Interviewer: Arginine stands out at this site, recurring along the helices of a DNA-binding MarR family transcriptional regulator from Mycobacteriales.

The target is: MTTPSDVRTLAGELSLAVVRLTRHLRGRRADSQISLTQLSALATLSRDGAMTPGALAAKERVQPPSMTRVIASLVDIGLVKREPHPTDGRQIIVSLSAAGRALIADEASAREAWMTEQLSTLSEEQLAVLSRAVSIMKDIVAESE

The starting minibinder is: SRFMVALIAYVLGEGPPPDELQEQINQLPADADSDAVQQFYDDFEERQDELLEELEDALEAEQ

Predicted structure:
């Protein structure tokens, strides 16, 4: 029988494990020299597709002049491109370049490579237990949304 | 915990900073030169890494 104290203890242990894992994954970046703000903008473009600078500013919750500078810096280093808006020639859209897509993929690959290496030392039984735990965590996150 | 989730996503480059931190970013002057902008983000990001470490330390102490 699980008690309220047992649940609280597990909740603390889980939170700590998640924070520790996050710090390890943070260190497994693809050795990119871009800022987190630049990376966040690239990730949003990867996830949501091409959009206007104003839409990107809104999603990143930054002021439009600040986002204009972030976009300009990403264009200057070749990770983002500006194109005419498909239905309004006075507007532009911003999208990932091939290099920008590669950078996002490299970031994901670096984290996956580290995790795969860590998991490769586990037995099949340990992996099965972990897989069930991951399934439970996904359910918790889905119901919180 | 919404703050923690947003901070984790931001530090991993997967989302915008938590709402609580947006006001700091929005205080950056629109006319700051590029060196000042770069220094601001370098300092801001280092502080977010430190905050994550402080969170870990606090959680560990509760165990």

Designer: Every structure and binding outcome here is computed, and only experiments could confirm them.

Interviewer: Say we put Y41M+E45D+Q48V into the binder. Its Tyr41 touches target Thr37, its Glu45 meets Ser35 and Leu36, and its Gln48 has no steady partner. Gain, loss, or no real change?

Designer: A large predicted gain, making this the current lead. Met41 rests against target Ser35, Gln38 and Val70, Asp45 adds a salt bridge to Arg26, and Val48 reaches Leu36. Nonpolar packing and charge pairing may both contribute.

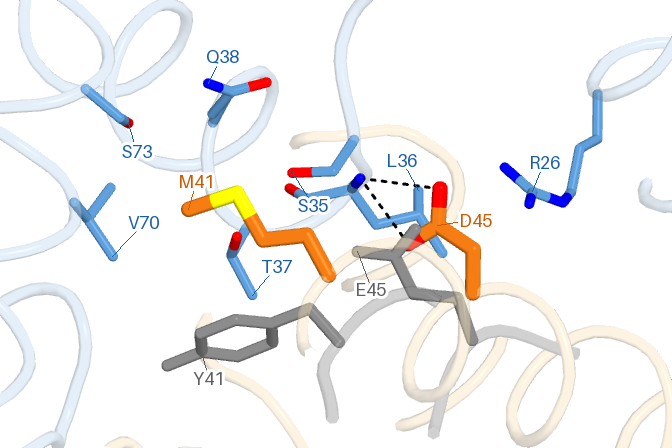
E45D and Y41M near target Arg26, Leu36 and Val70, with old side chains gray, new ones orange and target residues blue. The close-ups each come from a single predicted structure, whose polar contacts are dashed; the text goes by what most predictions agree on, which may be fewer bonds.

Interviewer: Would V11F+I25L help or hurt? Binder Val11 touches target Thr22 and Arg26, while Ile25 meets Thr37, Val62 and Ser66.

Designer: Hurt badly, the predictions say. Phe11 gains no partners for its bulk, and Leu25 keeps only target Thr37. The original branched shapes may fit better.

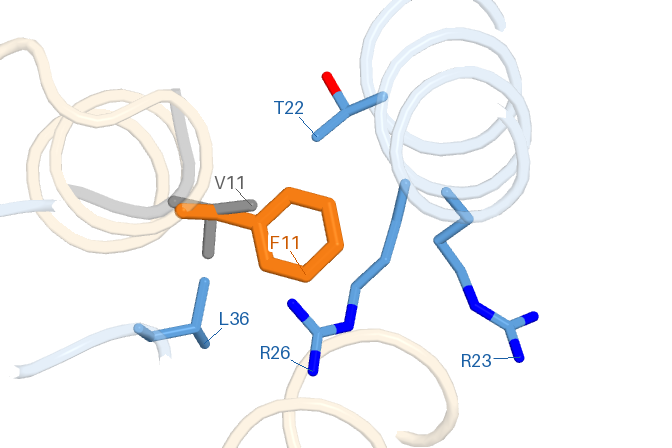
V11F beside target Thr22 and Arg26.

Interviewer: Is P16S+A30D+M41Y better, worse, or the same? Binder Pro16 touches target Glu60 and Arg61, Ala30 grazes Pro65 and Arg69, and Met41 meets Ser35, Gln38 and Val70.

Designer: Worse, as modelled. Ser16 and Asp30 form hydrogen bonds, but Tyr41 reaches target Thr37 while binder Ile25 and Phe44 lose it. The ring may crowd them out.

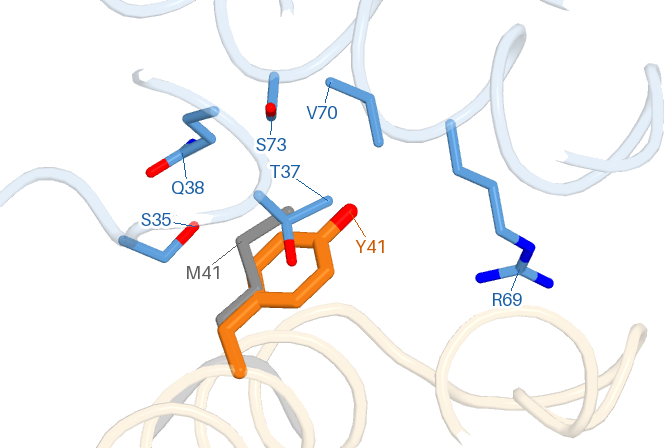
M41Y near target Ser35, Thr37 and Gln38.

Interviewer: Is Y10V+A32W+E60D likely to be stickier? Binder Tyr10 touches target Leu36 and Ser40, Ala32's backbone bonds to Arg69, and Glu60 meets Leu16 and pairs with Arg20.

Designer: No, it is predicted to be far less sticky. No reliable bound arrangement emerges, so contacts cannot single out a cause.

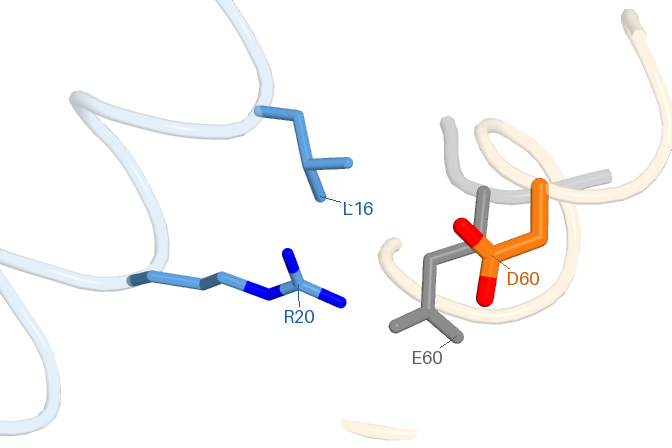
E60D overlaid on the lead's pose, near target Leu16 and Arg20.

Interviewer: Is Q22M+A32L+E60A a stronger binder? Those positions currently touch target Arg61, Arg69, and Leu16 with Arg20, respectively.

Designer: No, it is computed to be much weaker, with uncertain placement. Alanine cannot form the salt bridge to target Arg20, which may be part of the cost.

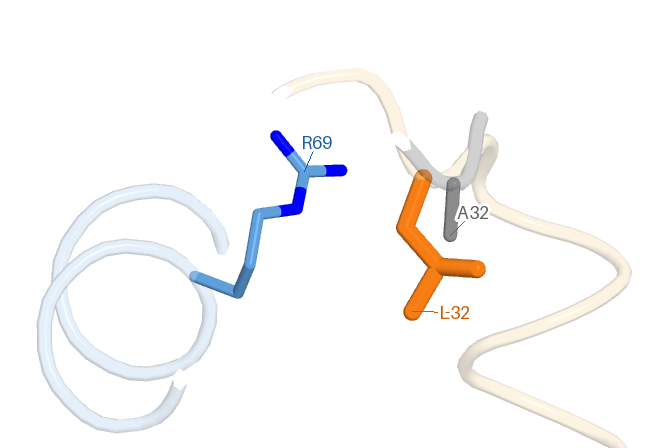
A32L overlaid on the lead's pose, beside target Arg69.

Interviewer: Should A30D+M41Y+D45E count as a downgrade? Binder Ala30 skims target Pro65 and Arg69, Met41 meets Ser35, Gln38 and Val70, and Asp45 holds Arg26, Ser35 and Leu36.

Designer: Yes, a steep predicted downgrade, although Asp30 pairs with target Arg69 and Glu45 keeps the same partners. Tyr41 again meets target Thr37 as binder Phe44 loses it, consistent with crowding.

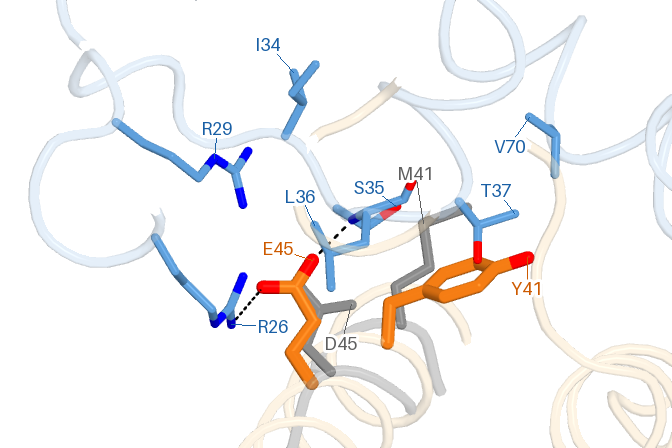
D45E and M41Y near target Arg26, Leu36 and Thr37.

Interviewer: Suppose we introduce L28R+A30D, where binder Leu28 lies against target Arg69 and Ala30 brushes it. Gain or loss?

Designer: A predicted loss. Arg28's backbone bonds to target Arg69, but binder Ala32 loses its own bond there, and Asp30 hardly engages. Another positive charge beside that arginine may be unwelcome.

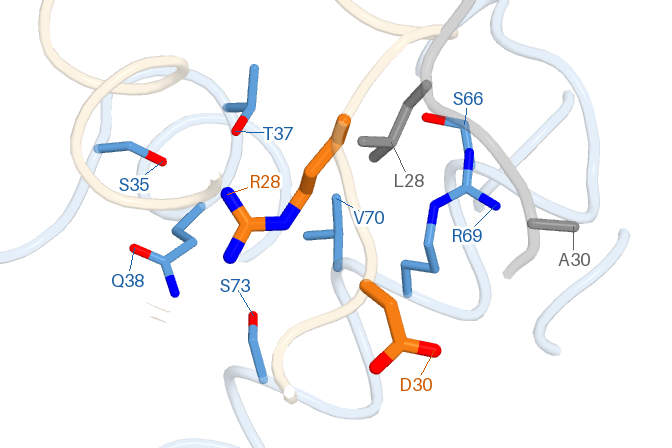
L28R and A30D near target Ser66 and Arg69.

Interviewer: Would N26L+V37E+D49S help or hurt? Binder Asn26 touches target Val62 and bonds to target Gln63, Val37 grazes Arg69 and Ser73, and Asp49 pairs with Arg26.

Designer: It is expected to hurt greatly. Leu26 makes a backbone bond to target Ser66, Glu37 finds no steady partner, and Ser49 offers Arg26 only a hydrogen bond. Losing the charge pair plausibly contributes.

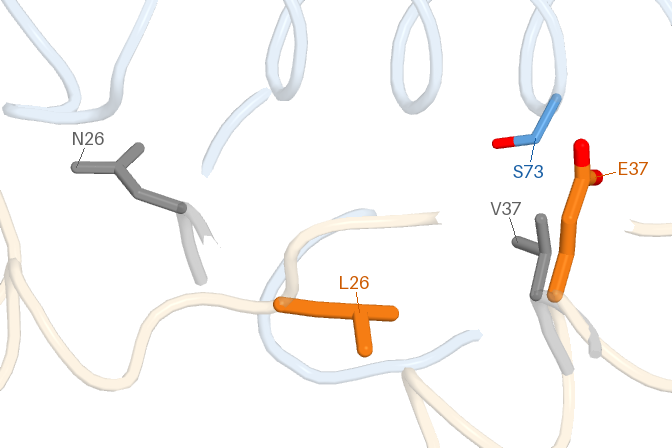
N26L and V37E with target Ser73, the old binder overlaid on the new pose.

Interviewer: How does Y10K+P29E+E60I compare with the current lead? Binder Tyr10 covers target Leu36 and Ser40, Pro29 skims Arg69, and Glu60 meets Leu16 and Arg20.

Designer: Far worse in the prediction, with no dependable docking. Removing both an aromatic contact and a salt bridge could explain that.

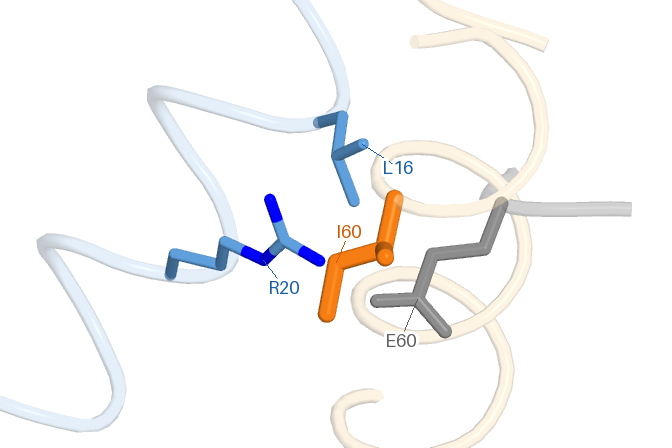
E60I overlaid on the lead's pose, near target Leu16 and Arg20.

Interviewer: Might N26D+L52R+E60K be stickier? Binder Asn26 meets target Val62 and Gln63, Leu52 rests on Arg23, and Glu60 pairs with Arg20.

Designer: No, much less sticky by computation, and its position is unresolved. Two new positive charges would face target arginines, so repulsion is a reasonable guess.

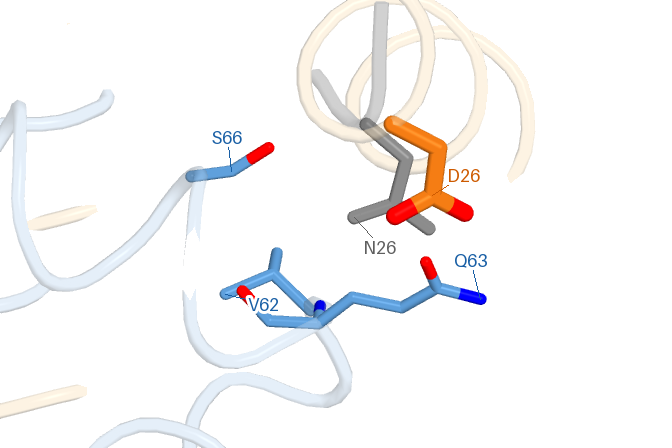
N26D overlaid on the lead's pose, near target Val62, Gln63 and Ser66.

Interviewer: Does I25A+L55H bind more strongly? Binder Ile25 sits against target Thr37 and Val62, and Leu55 against Val19.

Designer: No, predicted binding is far weaker. Ala25 only grazes target Val62 and Ser66, His55 has no steady contact, and binder Met4 and Leu59 also lose target Val19. Both patches appear to need substantial nonpolar side chains.

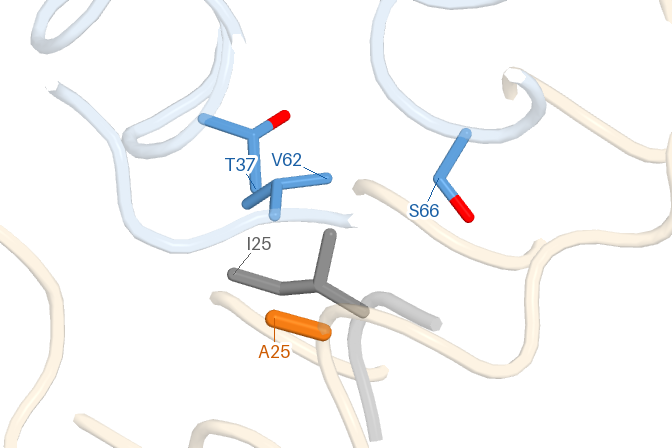
I25A near target Thr37, Val62 and Ser66.

Interviewer: Is P17Y+E56L a downgrade? Binder Pro17 brushes target Glu60, and Glu56 forms salt bridges with Arg20 and Arg23.

Designer: Yes, a large one as modelled. Tyr17 gains contacts with target Thr37, Glu60 and Val62, but binder Ile25 and Phe44 lose Thr37. Leu56 touches both arginines without balancing their charge. The added contacts apparently cannot repay those losses.

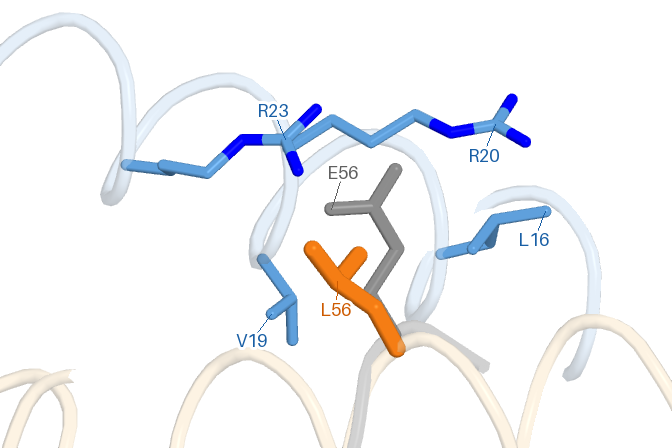
E56L near target Val19, Arg20 and Arg23.

Interviewer: Say the candidate is V37Q+E53Q+Q63N. Binder Val37 grazes target Arg69 and Ser73, Glu53 touches Arg23, and the binder's Gln63 skims Gly12, Glu13 and Leu16. Gain or loss?

Designer: A computed loss. Gln53 adds a hydrogen bond to target Arg23 and Asn63 adds one to Gly12, while Gln37 stays marginal. The contacts don't explain the decline.

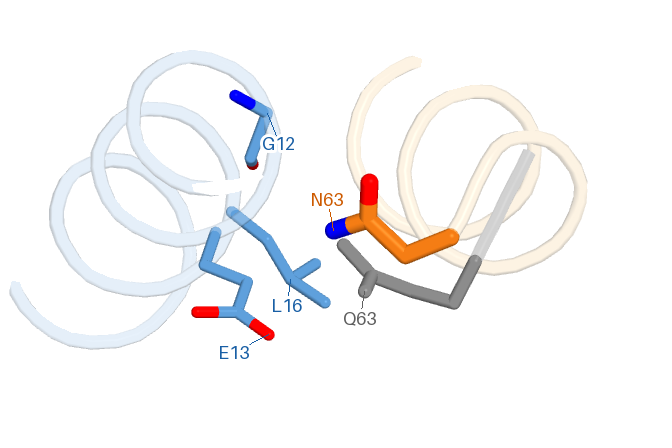
Q63N near target Gly12, Glu13 and Leu16.

Interviewer: Would D49N+L59I help or hurt? Binder Asp49 pairs with target Arg26, and Leu59 covers Ser15, Leu16 and Val19.

Designer: Hurt considerably, by prediction. Asn49 reduces the salt bridge to a hydrogen bond, and Ile59 trades target Val19 for Gly12. Even conservative mutations may upset charge and fit.

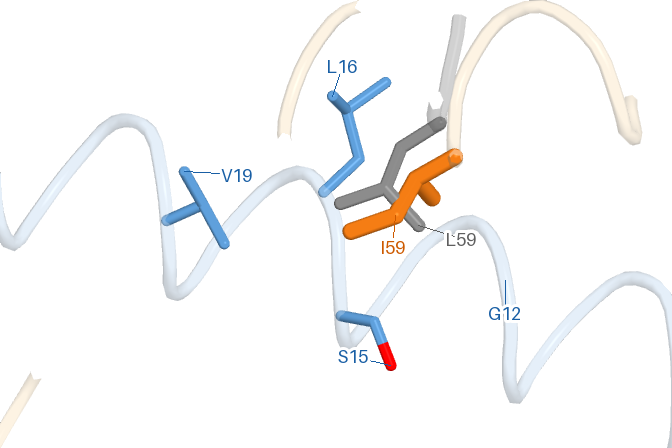
L59I among target Gly12, Ser15, Leu16 and Val19.

Interviewer: Is A32D+M41T+L52S better, worse, or the same? Binder Ala32 bonds to target Arg69, Met41 meets Ser35, Gln38 and Val70, and Leu52 touches Arg23.

Designer: Much worse as computed, without a trustworthy complex. The shorter, polar side chains at 41 and 52 probably sacrifice packing.

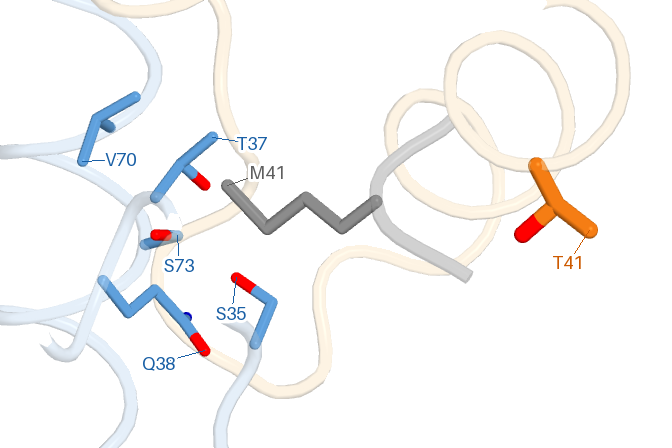
M41T overlaid on the lead's pose, near target Ser35, Gln38 and Val70.

Interviewer: Is L28Q+D45L+L52D likely to stick better? Binder Leu28 touches target Arg69, Asp45 holds Arg26, Ser35 and Leu36, and Leu52 meets Arg23.

Designer: No, it is expected to be far less sticky, and no clear binding mode appears. It removes a salt bridge and two leucines that may suit the hydrocarbon stems of the target's arginines.

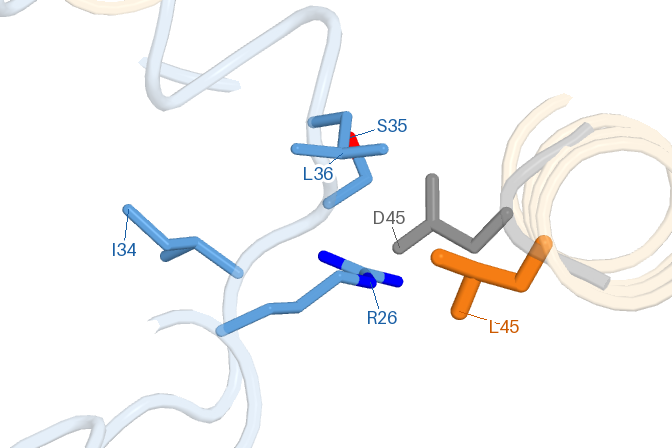
D45L overlaid on the lead's pose, near target Arg26, Ser35 and Leu36.

Interviewer: Is Q24F+S34E a stronger binder? Binder Gln24 has no steady target contact, and Ser34 just brushes target Arg69.

Designer: Yes, it is predicted to be stronger and becomes the current lead. The mutated residues don't explain why: Phe24 has no steady partner, and Glu34 sits near the like-charged target Asp76. However, binder Leu28, Ala30 and Val37 gain contacts with target Ser66, Pro65 and Arg69, respectively, so the region may settle more closely.

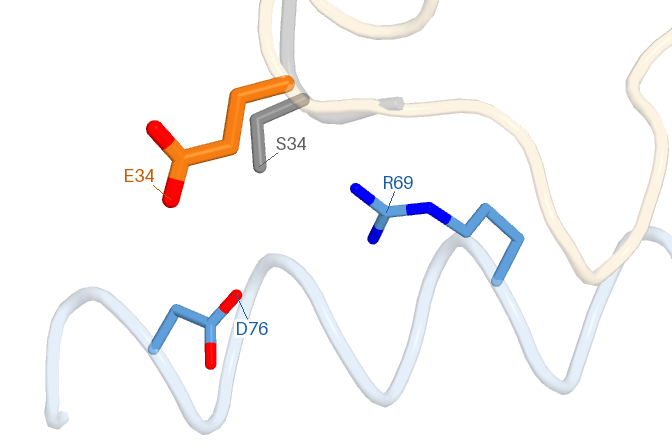
S34E near target Arg69 and Asp76.

Interviewer: Would L28K+A32Q be a downgrade from that lead? Binder Leu28 and Ala32 both lie against target Arg69, and their backbones bond to Ser66 and Arg69, respectively.

Designer: Yes, a predicted downgrade. Lys28 only skims target Arg69, and Gln32 loses steady contact. Longer polar side chains may unseat this loop.

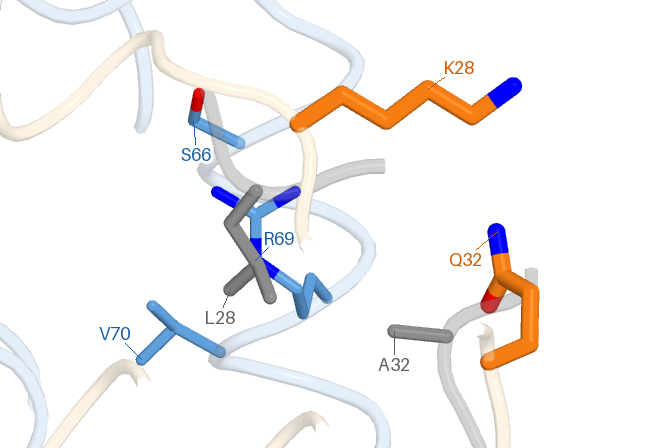
L28K and A32Q near target Ser66, Arg69 and Val70.

Interviewer: Which candidate comes out best overall?

Designer: The one carrying Y41M+E45D+Q48V and Q24F+S34E. It is predicted to bind far better than the start, with a confidently modelled interface.

Its sequence is: SRFMVALIAYVLGEGPPPDELQEFINQLPADADEDAVQQFMDDFDERVDELLEELEDALEAEQ

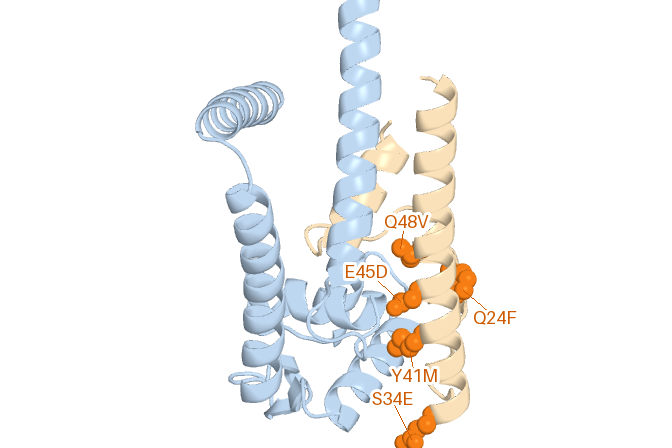
The final complex, with the target pale blue, the binder pale orange and side chains that differ from the start as orange spheres.

Interviewer: So what does this target want from a binder?

Designer: The predictions favor acids facing its arginines: binder Asp45 and Asp49 at target Arg26, Glu56 at Arg20 and Arg23, and Glu60 at Arg20. They also favor well-fitted packing: binder Tyr10 and Val48 on target Leu36, Ile25 and Phe44 on Thr37, flexible Met41 on Ser35 and Gln38, Leu52 on Arg23, and Leu55 and Leu59 on Val19. Beside target Arg69, they favor a loop that keeps Leu28 and small Ala32.

The mutations all come in groups, so individual preferences remain inferences. Still, the predictions argue against neutralizing those acids, placing positive charges opposite the arginines, crowding target Thr37 with new rings, or making the packing residues small or polar.